# Mutating a minibinder against Sutterellaceae DsbA

The target is the thiol:disulfide interchange protein DsbA from Sutterellaceae: MQRRTLFSAAFAAAASFSLPALADNFKEGTDYVRLSKPIASRKNNVIKVFSYDCPFCYRYDIGVDPKAIPMIEKMGMTFEPRHLETKGKYGRTASEFFAMCILRDQKAGRSLEAKDSLFKKAKDAVYHAYHRKGERWTKGEAAFIETLTGSTGISADEFAKERKTAAVQNLVNSWKSVYDVAKIQGIPAYVVNGKWLIMTKSIQSIDGFVALIQKLSKM

The starting design is a 63-residue minibinder: MILSPGQLDFMRAFLEALDLNPDNNPEHRQFLSDQFGVDPDSPEWAEFLEDFRAVRAEVLAAR

Co-folded model of the target and the binder:
């Protein structure tokens, strides 16, 4: 690792008298950037741009998000996944299934991180199949759908009907707003209030990640 | 040791979720290189792997 001086560590014991410079130790251009084209977002919201076939997205999903999301939710923020349909052979199908799951979870009042979340079940199943088992669904889309239906109990017939609804299609199409975001530094990408892209290459700890989210939420 | 305490905790979070084998898996090596900013072809890589192995041993022992 590079020899970095831990100026923030030297001030941990004096946190009650923190200087403005210590509160602003994150730097625009290095740790975050302003999106030239903001994307639609509710206030106090973190959008995660991801794909089912993205190894970094998977690693963050199992190693970072489970710790970070509860912390940002305690701050009164929401977490909003948006699937990038342009990656992976079944990207559009995945987006449609995930959107159906999210809409059903919302209607039932389920958190997307809850064990009974349909979105979490579907995402975990596709992630496990692709990244742990090496599954590529070479038999076709129906095989891909079976992974998703098997994990959620939603039938292929239900999905075939529900994917055509305006609600699902409108949600999936709204995720197209993240295409340009994904090109800046790749995925996973975290966007605060639709304006601030976190430079994931500069994240050095979960606490630092959450602190940056909190800073950006107030800007 | 070349990683900060925060970076060691970050590595622990990744390893607790799923093990990594940078010696035998090029994708795991590339992930660690990209995430922690250490070039596998640099002299720092060996020192980085010492940090990695210490955390990995800790994680495996806790299971």
């Amino acid at each position: 690792m590079q020899r970095r001086t831990l100026f923030s560590a030297a001030f941990a014991a004096a946190a009650s008298f923190s200087l403005p410079a210590l509160a602003d130790n994150f730097k625009e251009g290095t740790d975050y950037v302003r999106l030239s084209k903001p994307i639609a977002s509710r206030k106090n919201n973190v959008i995660k741009v991801f794909s089912y076939d993205c190894p970094f997205c998977y690693r963050y999903d199992i190693g970072v998000d489970p710790k970070a999301i509860p912390m940002i939710e305690k701050m009164g923020m929401t977490f909003e996944p948006r699937h990038l349909e342009t990656k992976g052979k079944y990207g559009r199908t995945a987006s449609e299934f995930f959107a159906m799951c999210i809409l059903r979870d919302q209607k039932a009042g389920r958190s997307l991180e809850a064990k009974d979340s349909l979105f979490k079940k579907a995402k975990d199943a596709v992630y496990h199949a692709y990244h742990r088992k090496g599954e590529r669904w070479t038999k076709g889309e129906a095989a891909f759908i079976e992974t998703l239906t098997g994990s959620t109990g939603i039938s292929a017939d239900e999905f075939a009907k529900e994917r055509k609804t305006a609600a699902v299609q409108n949600l999936v199409n709204s995720w197209k707003s993240v295409y340009d975001v994904a090109k800046i530094q790749g995925i996973p990408a975290y966007v605060v209030n639709g304006k601030w892209l976190i430079m994931t290459k500069s994240i050095q700890s979960i606490d630092g990640f959450v602190a940056l989210i909190q800073k950006l939420s107030k800007m | 040791m070349i990683l900060s305490p925060g970076q060691l905790d970050f590595m622990r979070a990744f390893l607790e979720a799923l093990d990594l084998n940078p010696d035998n898996n090029p994708e795991h090596r590339q992930f660690l290189s990209d995430q922690f900013g250490v070039d596998p072809d640099s002299p720092e890589w060996a020192e980085f792997l010492e940090d990695f192995r210490a955390v990995r041993a800790e994680v495996l022992a806790a299971r």

The site combines a helical stretch of the target, from P55 to K67, with R132 and the segment from I203 to I206. It offers aromatic and aliphatic surfaces alongside the positive charges of R59, K67 and R132. The binder meets it with its first helix, its second helix and the loop between them.

Every structure and outcome described here is a computational prediction, not a measurement. Each mutant is built on the best design so far, the incumbent, and compared with it. Mutations always refer to the binder.

Mutant 1. Engineered into the starting design, L20E is predicted to loosen binding severely. In the binder's loop, L20 rests against target R59. Glutamate might seem a natural partner for arginine, but it finds no lasting contact. The binder shifts, making some new contacts while losing the salt bridge from its E16 to target K67 and the packing of its F10 on target Y60. The leucine may help hold the loop in shape, and it stays.

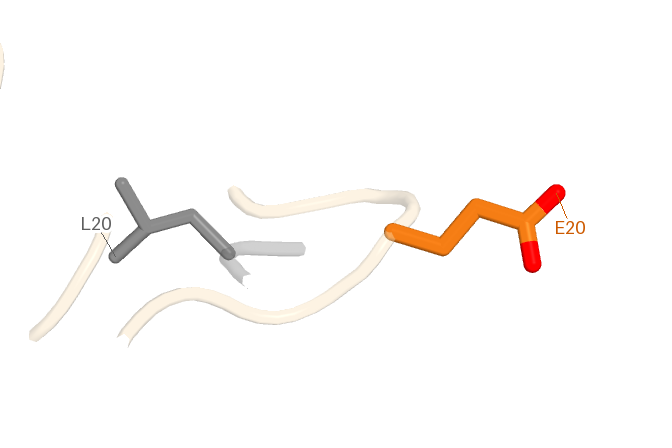
L20E, with the old binder laid onto the new pose, the old side chain in gray and the new in orange; target residues, blue in the other close-ups, are too distant to draw. Each close-up shows one of several predicted models, with close polar atoms joined by dashes; some don't hold up in repeat predictions, and the text doesn't count them.

Mutant 2. From what the model says, I2V with L18Y likely diminishes binding. Position 2 has no stable contact with the target as either residue. In the loop, L18 nestles among target Y58, R59, I62 and R132, and its backbone hydrogen-bonds to R59. Tyrosine keeps only the packing on the arginines. A poorly fitting ring is a plausible cause, although the mutations are not tested apart. Neither is kept.

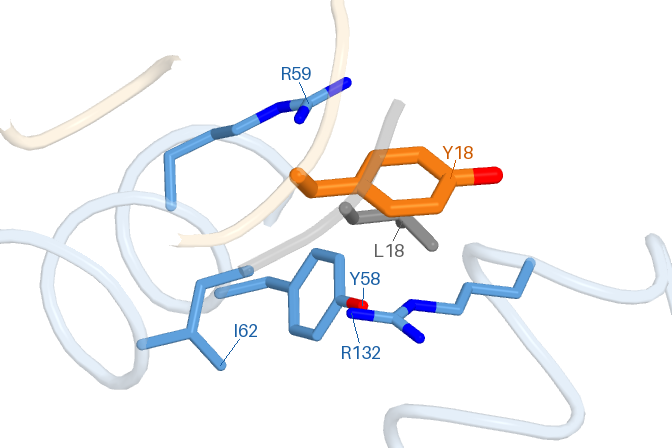
L18Y beside target Y58, R59, I62 and R132.

Mutant 3. For L18E with D34E, the predicted outcome is improved engagement of the target. E18 trades leucine's broad packing for salt bridges to target R59 and R132, while still leaning on R132. Position 34, in the second helix, lies against target F56 before and after. The pose shifts, bringing binder E27 into a salt bridge with R59 and taking L20 out of steady contact. Charge pairing is the likeliest explanation, but the gain belongs to the two mutations together, and both enter the incumbent.

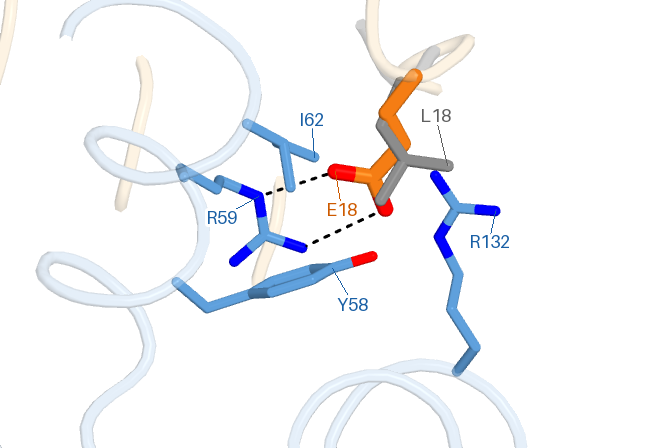
L18E among target Y58, R59, I62 and R132.

Mutant 4. The binder with E16Q is expected to underperform the incumbent. On the first helix, E16 forms a salt bridge with target K67. Glutamine is about the same size and still hydrogen-bonds to the lysine, but it carries no charge. Binder H28 also loses its hydrogen bond to target R59. The comparison suggests that the charge itself matters here, so E16 stays.

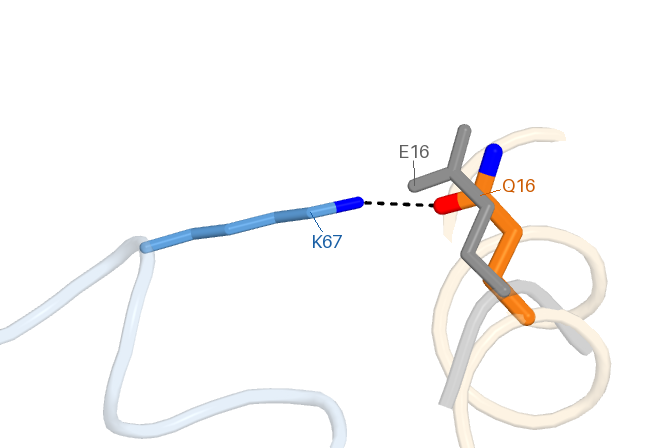
E16Q next to target K67.

Mutant 5. Introduced into the incumbent, E18K sharply weakens predicted binding. The loop glutamate bridges target R59 and R132, and lysine would put a positive charge beside those positive side chains. The model cannot place this binder with confidence, so there are no new contacts to interpret. Repulsion is a reasonable inference, and E18 is retained.

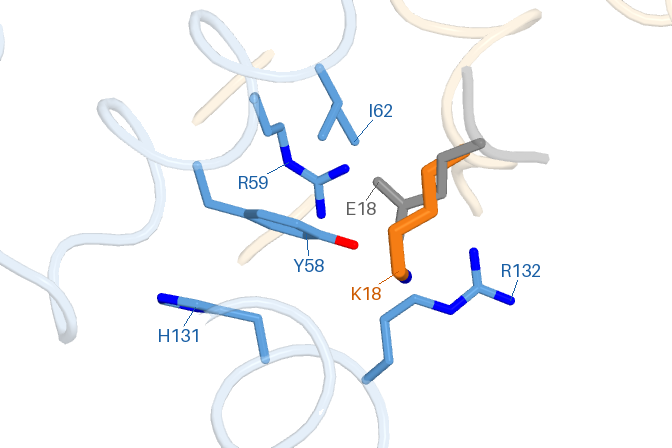
E18K with target Y58, R59, I62, H131 and R132.

Mutant 6. According to the model, Q7G likely has little effect on binding. Early in the first helix, Q7 packs against target Q204 and hydrogen-bonds to it, including a link from backbone to backbone. Glycine keeps only that backbone link, which suggests that the side chain contributes little. With no clear gain, the incumbent keeps Q7.

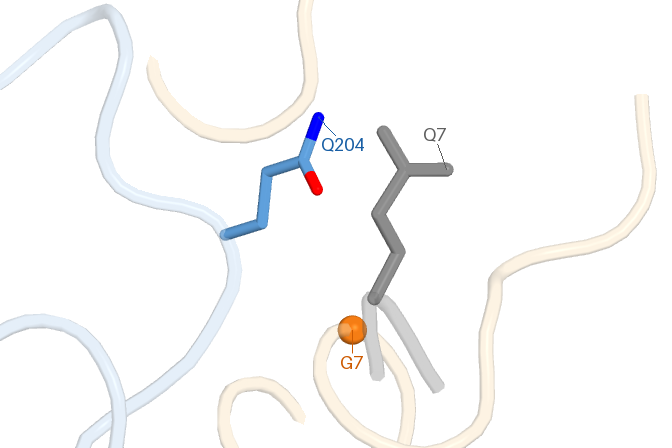
Q7G alongside target Q204.

Mutant 7. The computed outcome of F31I is a large loss of engagement. F31 projects from the second helix onto target F56 and R59, where a flat ring suits both an aromatic neighbor and an arginine. With isoleucine, no reliable pose emerges. It is also hydrophobic, but it is shorter and branches near the backbone, so it may be unable to cover the same surface. F31 stays.

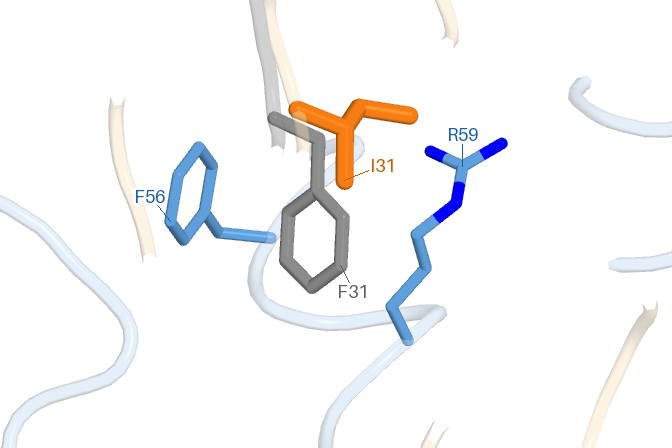
F31I, laid onto the earlier design's pose, with target F56 and R59.

Mutant 8. The binder with A13S is predicted to outbind the incumbent. A13, in the first helix, touches target K67. Serine preserves that packing and adds a hydrogen bond to the lysine, a sensible use of a small polar group beside a charge. Elsewhere, binder Q35 gains a hydrogen bond to the backbone of target I203, while binder Q7 loses its backbone link to Q204. The new bonds plausibly outweigh the loss, and S13 is carried forward.

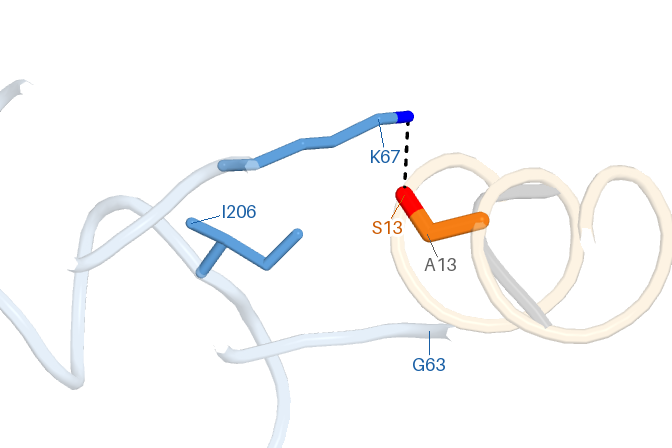
A13S near target G63, K67 and I206, with the old binder laid onto the new pose.

Mutant 9. Built into the incumbent, F10L tightens predicted binding. F10 spreads from the first helix across target Y60, V64 and I203 through I206, whereas leucine touches only Q204, S205 and I206. Its neighbors make up ground: binder Q7 recovers its backbone link to Q204, S13 hydrogen-bonds to the backbone of target G63, and F14 packs on G63. The smaller side chain may let the whole helix sit more snugly. L10 joins the incumbent.

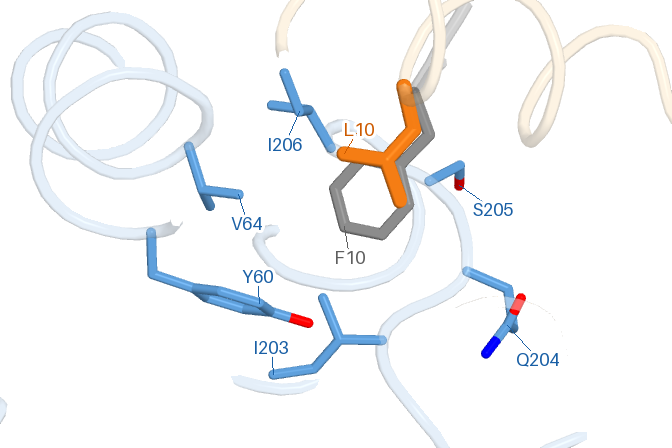
F10L against target Y60, V64 and I203 through I206.

Mutant 10. The model suggests that Q35T leaves binding about where it is. From the second helix, Q35 packs on target F56 and Y60 and hydrogen-bonds to Y60 and the backbone of I203. Threonine gives all of this up, keeping only the bond from its own backbone to target Q204. The glutamine's contacts look substantial but apparently add little. The incumbent is unchanged.

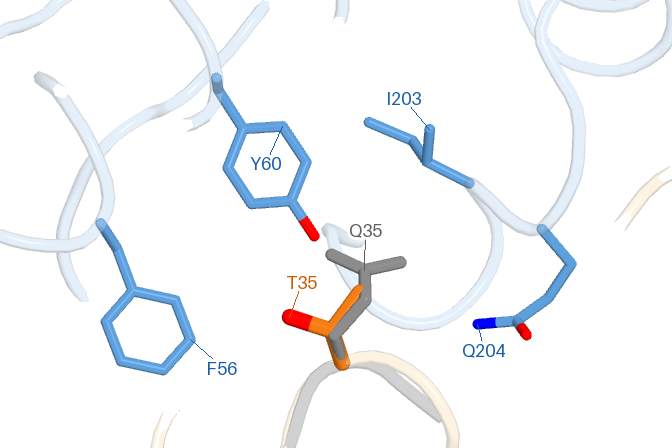
Q35T with target F56, Y60, I203 and Q204.

Mutant 11. For E18D with L20Q, the modelled outcome is a steep drop in engagement. The shorter D18 still forms salt bridges with target R59 and R132 but no longer packs on R132. Position 20 goes from grazing R59 to grazing R132. Binder A17 loses its backbone hydrogen bond to R132, and binder E27 its salt bridge to R59. Shorter reach at 18, a disturbed loop at 20, or both could be responsible. Neither mutation is adopted.

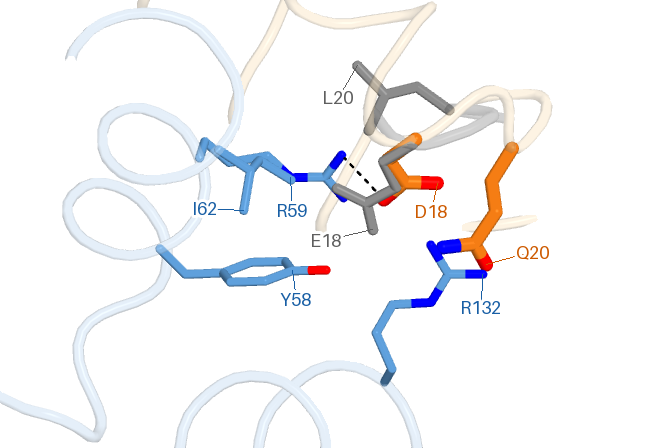
E18D and L20Q near target Y58, R59, I62 and R132.

Mutant 12. The binder with Q35V is predicted to roughly match the incumbent. Valine cannot make glutamine's side-chain hydrogen bonds, but it packs on target Y60 and keeps the backbone bond to Q204. Binder F14 loses its own contact with Y60. As with threonine, the side chain seems replaceable while the backbone bond persists. Q35 remains.

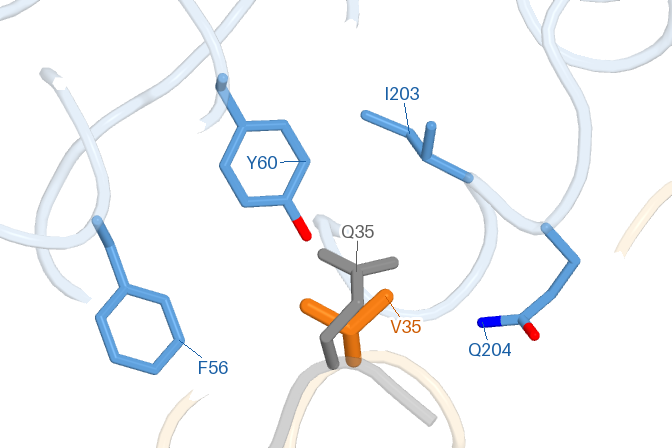
Q35V with target F56, Y60, I203 and Q204.

Mutant 13. Placed in the incumbent, A17Q is expected to preserve binding. At the end of the first helix, alanine packs on target I62 and hydrogen-bonds to R132 through its backbone. Glutamine does the same, so its extra length seems to be accommodated without being useful. Binder E27 slips off target P55 and binder H28 loses its bond to R59, at no evident net cost. A17 stays.

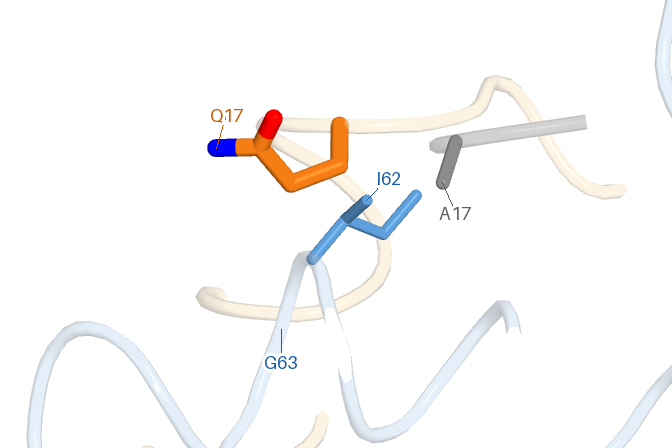
A17Q beside target I62 and G63.

Mutant 14. Going by the model, F31L likely reduces binding. Leucine keeps the ring's partners, target F56 and R59, and also reaches P55, while binder E18 gains contacts with Y58 and R59. The first helix gives ground, however: L10 leaves target Q204, and S13 and F14 lose G63. The setback is milder than with isoleucine, but both suggest that an aliphatic side chain seats the binder less well than the ring. F31 is kept.

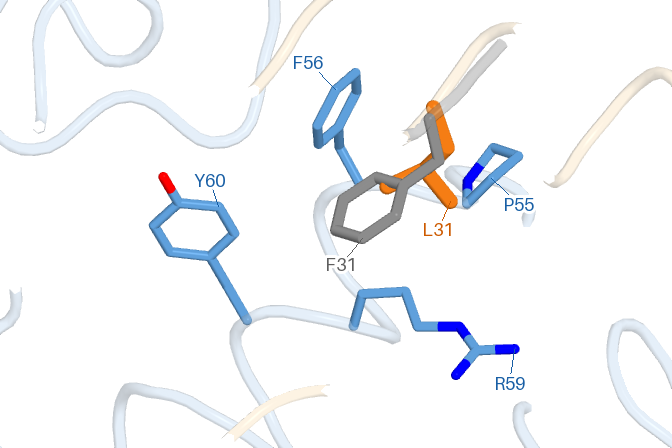
F31L against target P55, F56, R59 and Y60.

Mutant 15. The predicted outcome of L10T is a loss of engagement. Threonine still packs on target S205 and I206 and adds a hydrogen bond to the I206 backbone, but it no longer touches Q204. Binder Q7 and Q35 lose their backbone bonds to Q204, and Q35 its bond to I203. The new hydrogen bond apparently cannot replace leucine's nonpolar bulk, so L10 stays.

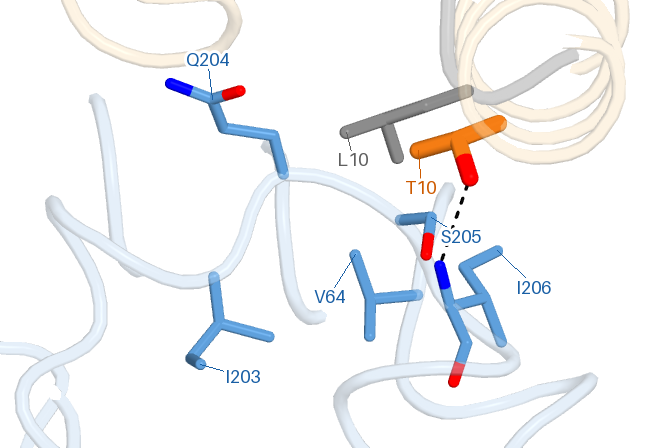
L10T with target V64 and I203 through I206.

Mutant 16. The binder with E34Y is computed to be about level with the incumbent. Like glutamate, tyrosine rests on target F56 from the second helix, and it extends to K201 as well. Neither the lost charge nor the added ring makes a clear difference, which suggests a tolerant position. E34 is retained.

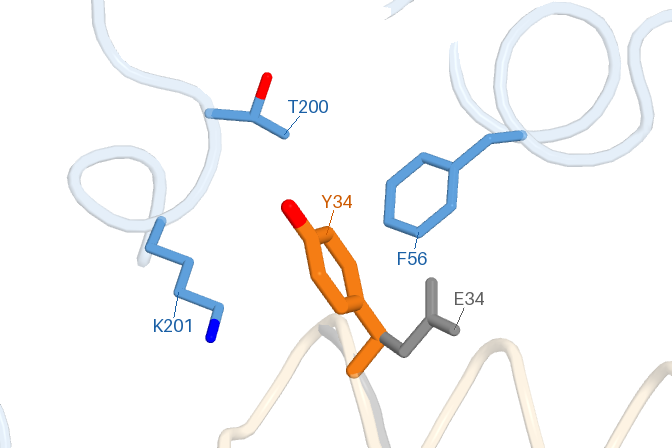
E34Y near target F56, T200 and K201, with the old binder laid onto the new pose.

Mutant 17. Engineered into the incumbent, L10Q is predicted to loosen binding. Where leucine packs against target Q204, S205 and I206, glutamine only brushes those residues and V64. It has the length, but its polar tip is probably a poor match for the surface around I206. As with threonine, the incumbent keeps its leucine.

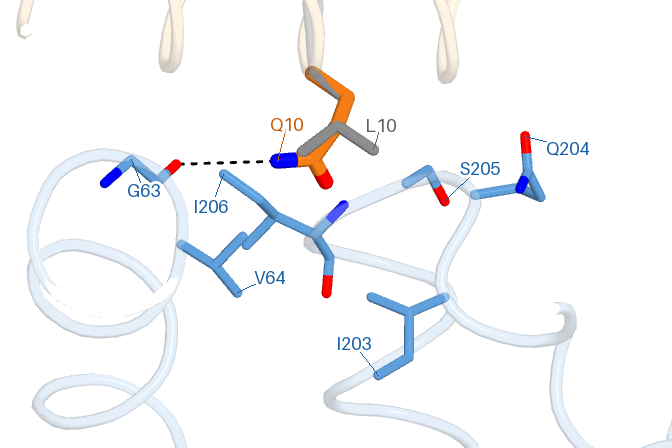
L10Q with target G63, V64 and I203 through I206.

The best design overall is mutant 9, which carries F10L, A13S, L18E and D34E. It has a confidently modelled interface and is predicted to bind far better than the start.

Its sequence is: MILSPGQLDLMRSFLEAEDLNPDNNPEHRQFLSEQFGVDPDSPEWAEFLEDFRAVRAEVLAAR

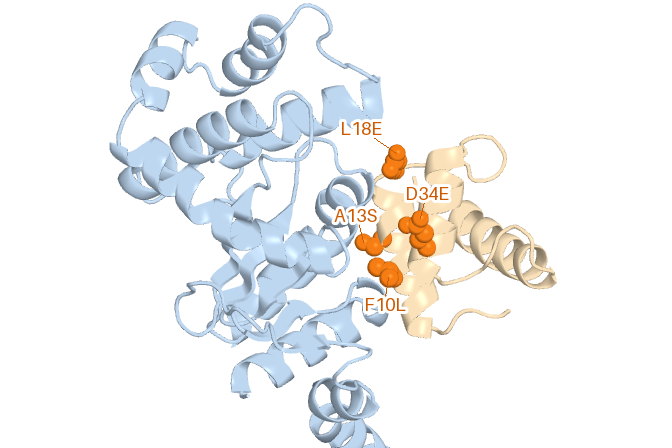
The whole final complex, with the target in pale blue, the binder in pale orange and the side chains that differ from the start as orange spheres.

So what does this target want from a binder? The predictions favor acidic and polar partners for its positive charges. Glutamate at binder position 18 pairs with target R59 and R132, supported by binder E27 at R59. Target K67 is best served by a charged glutamate at 16 and a small hydrogen-bonding serine at 13.

They also favor nonpolar side chains of a particular shape. Position 31 prefers phenylalanine against target F56 and R59, while position 10 prefers leucine to phenylalanine against the Q204 to I206 segment. Binder F14 covers target R59, Y60, G63 and V64, though it is never varied. Positions 7, 17, 34 and 35 tolerate the replacements tried, with 7, 17 and 35 holding on through their backbones.

The changes to avoid, on these predictions, are a positive charge at 18, loss of the charge at 16, polar residues at 10 and aliphatic substitutes at 31. Tyrosine and aspartate at 18 are suspect, though each appears only alongside another mutation. L20 is also best left alone: it has little contact with the target, yet both mutants that make it polar are predicted to bind far more weakly.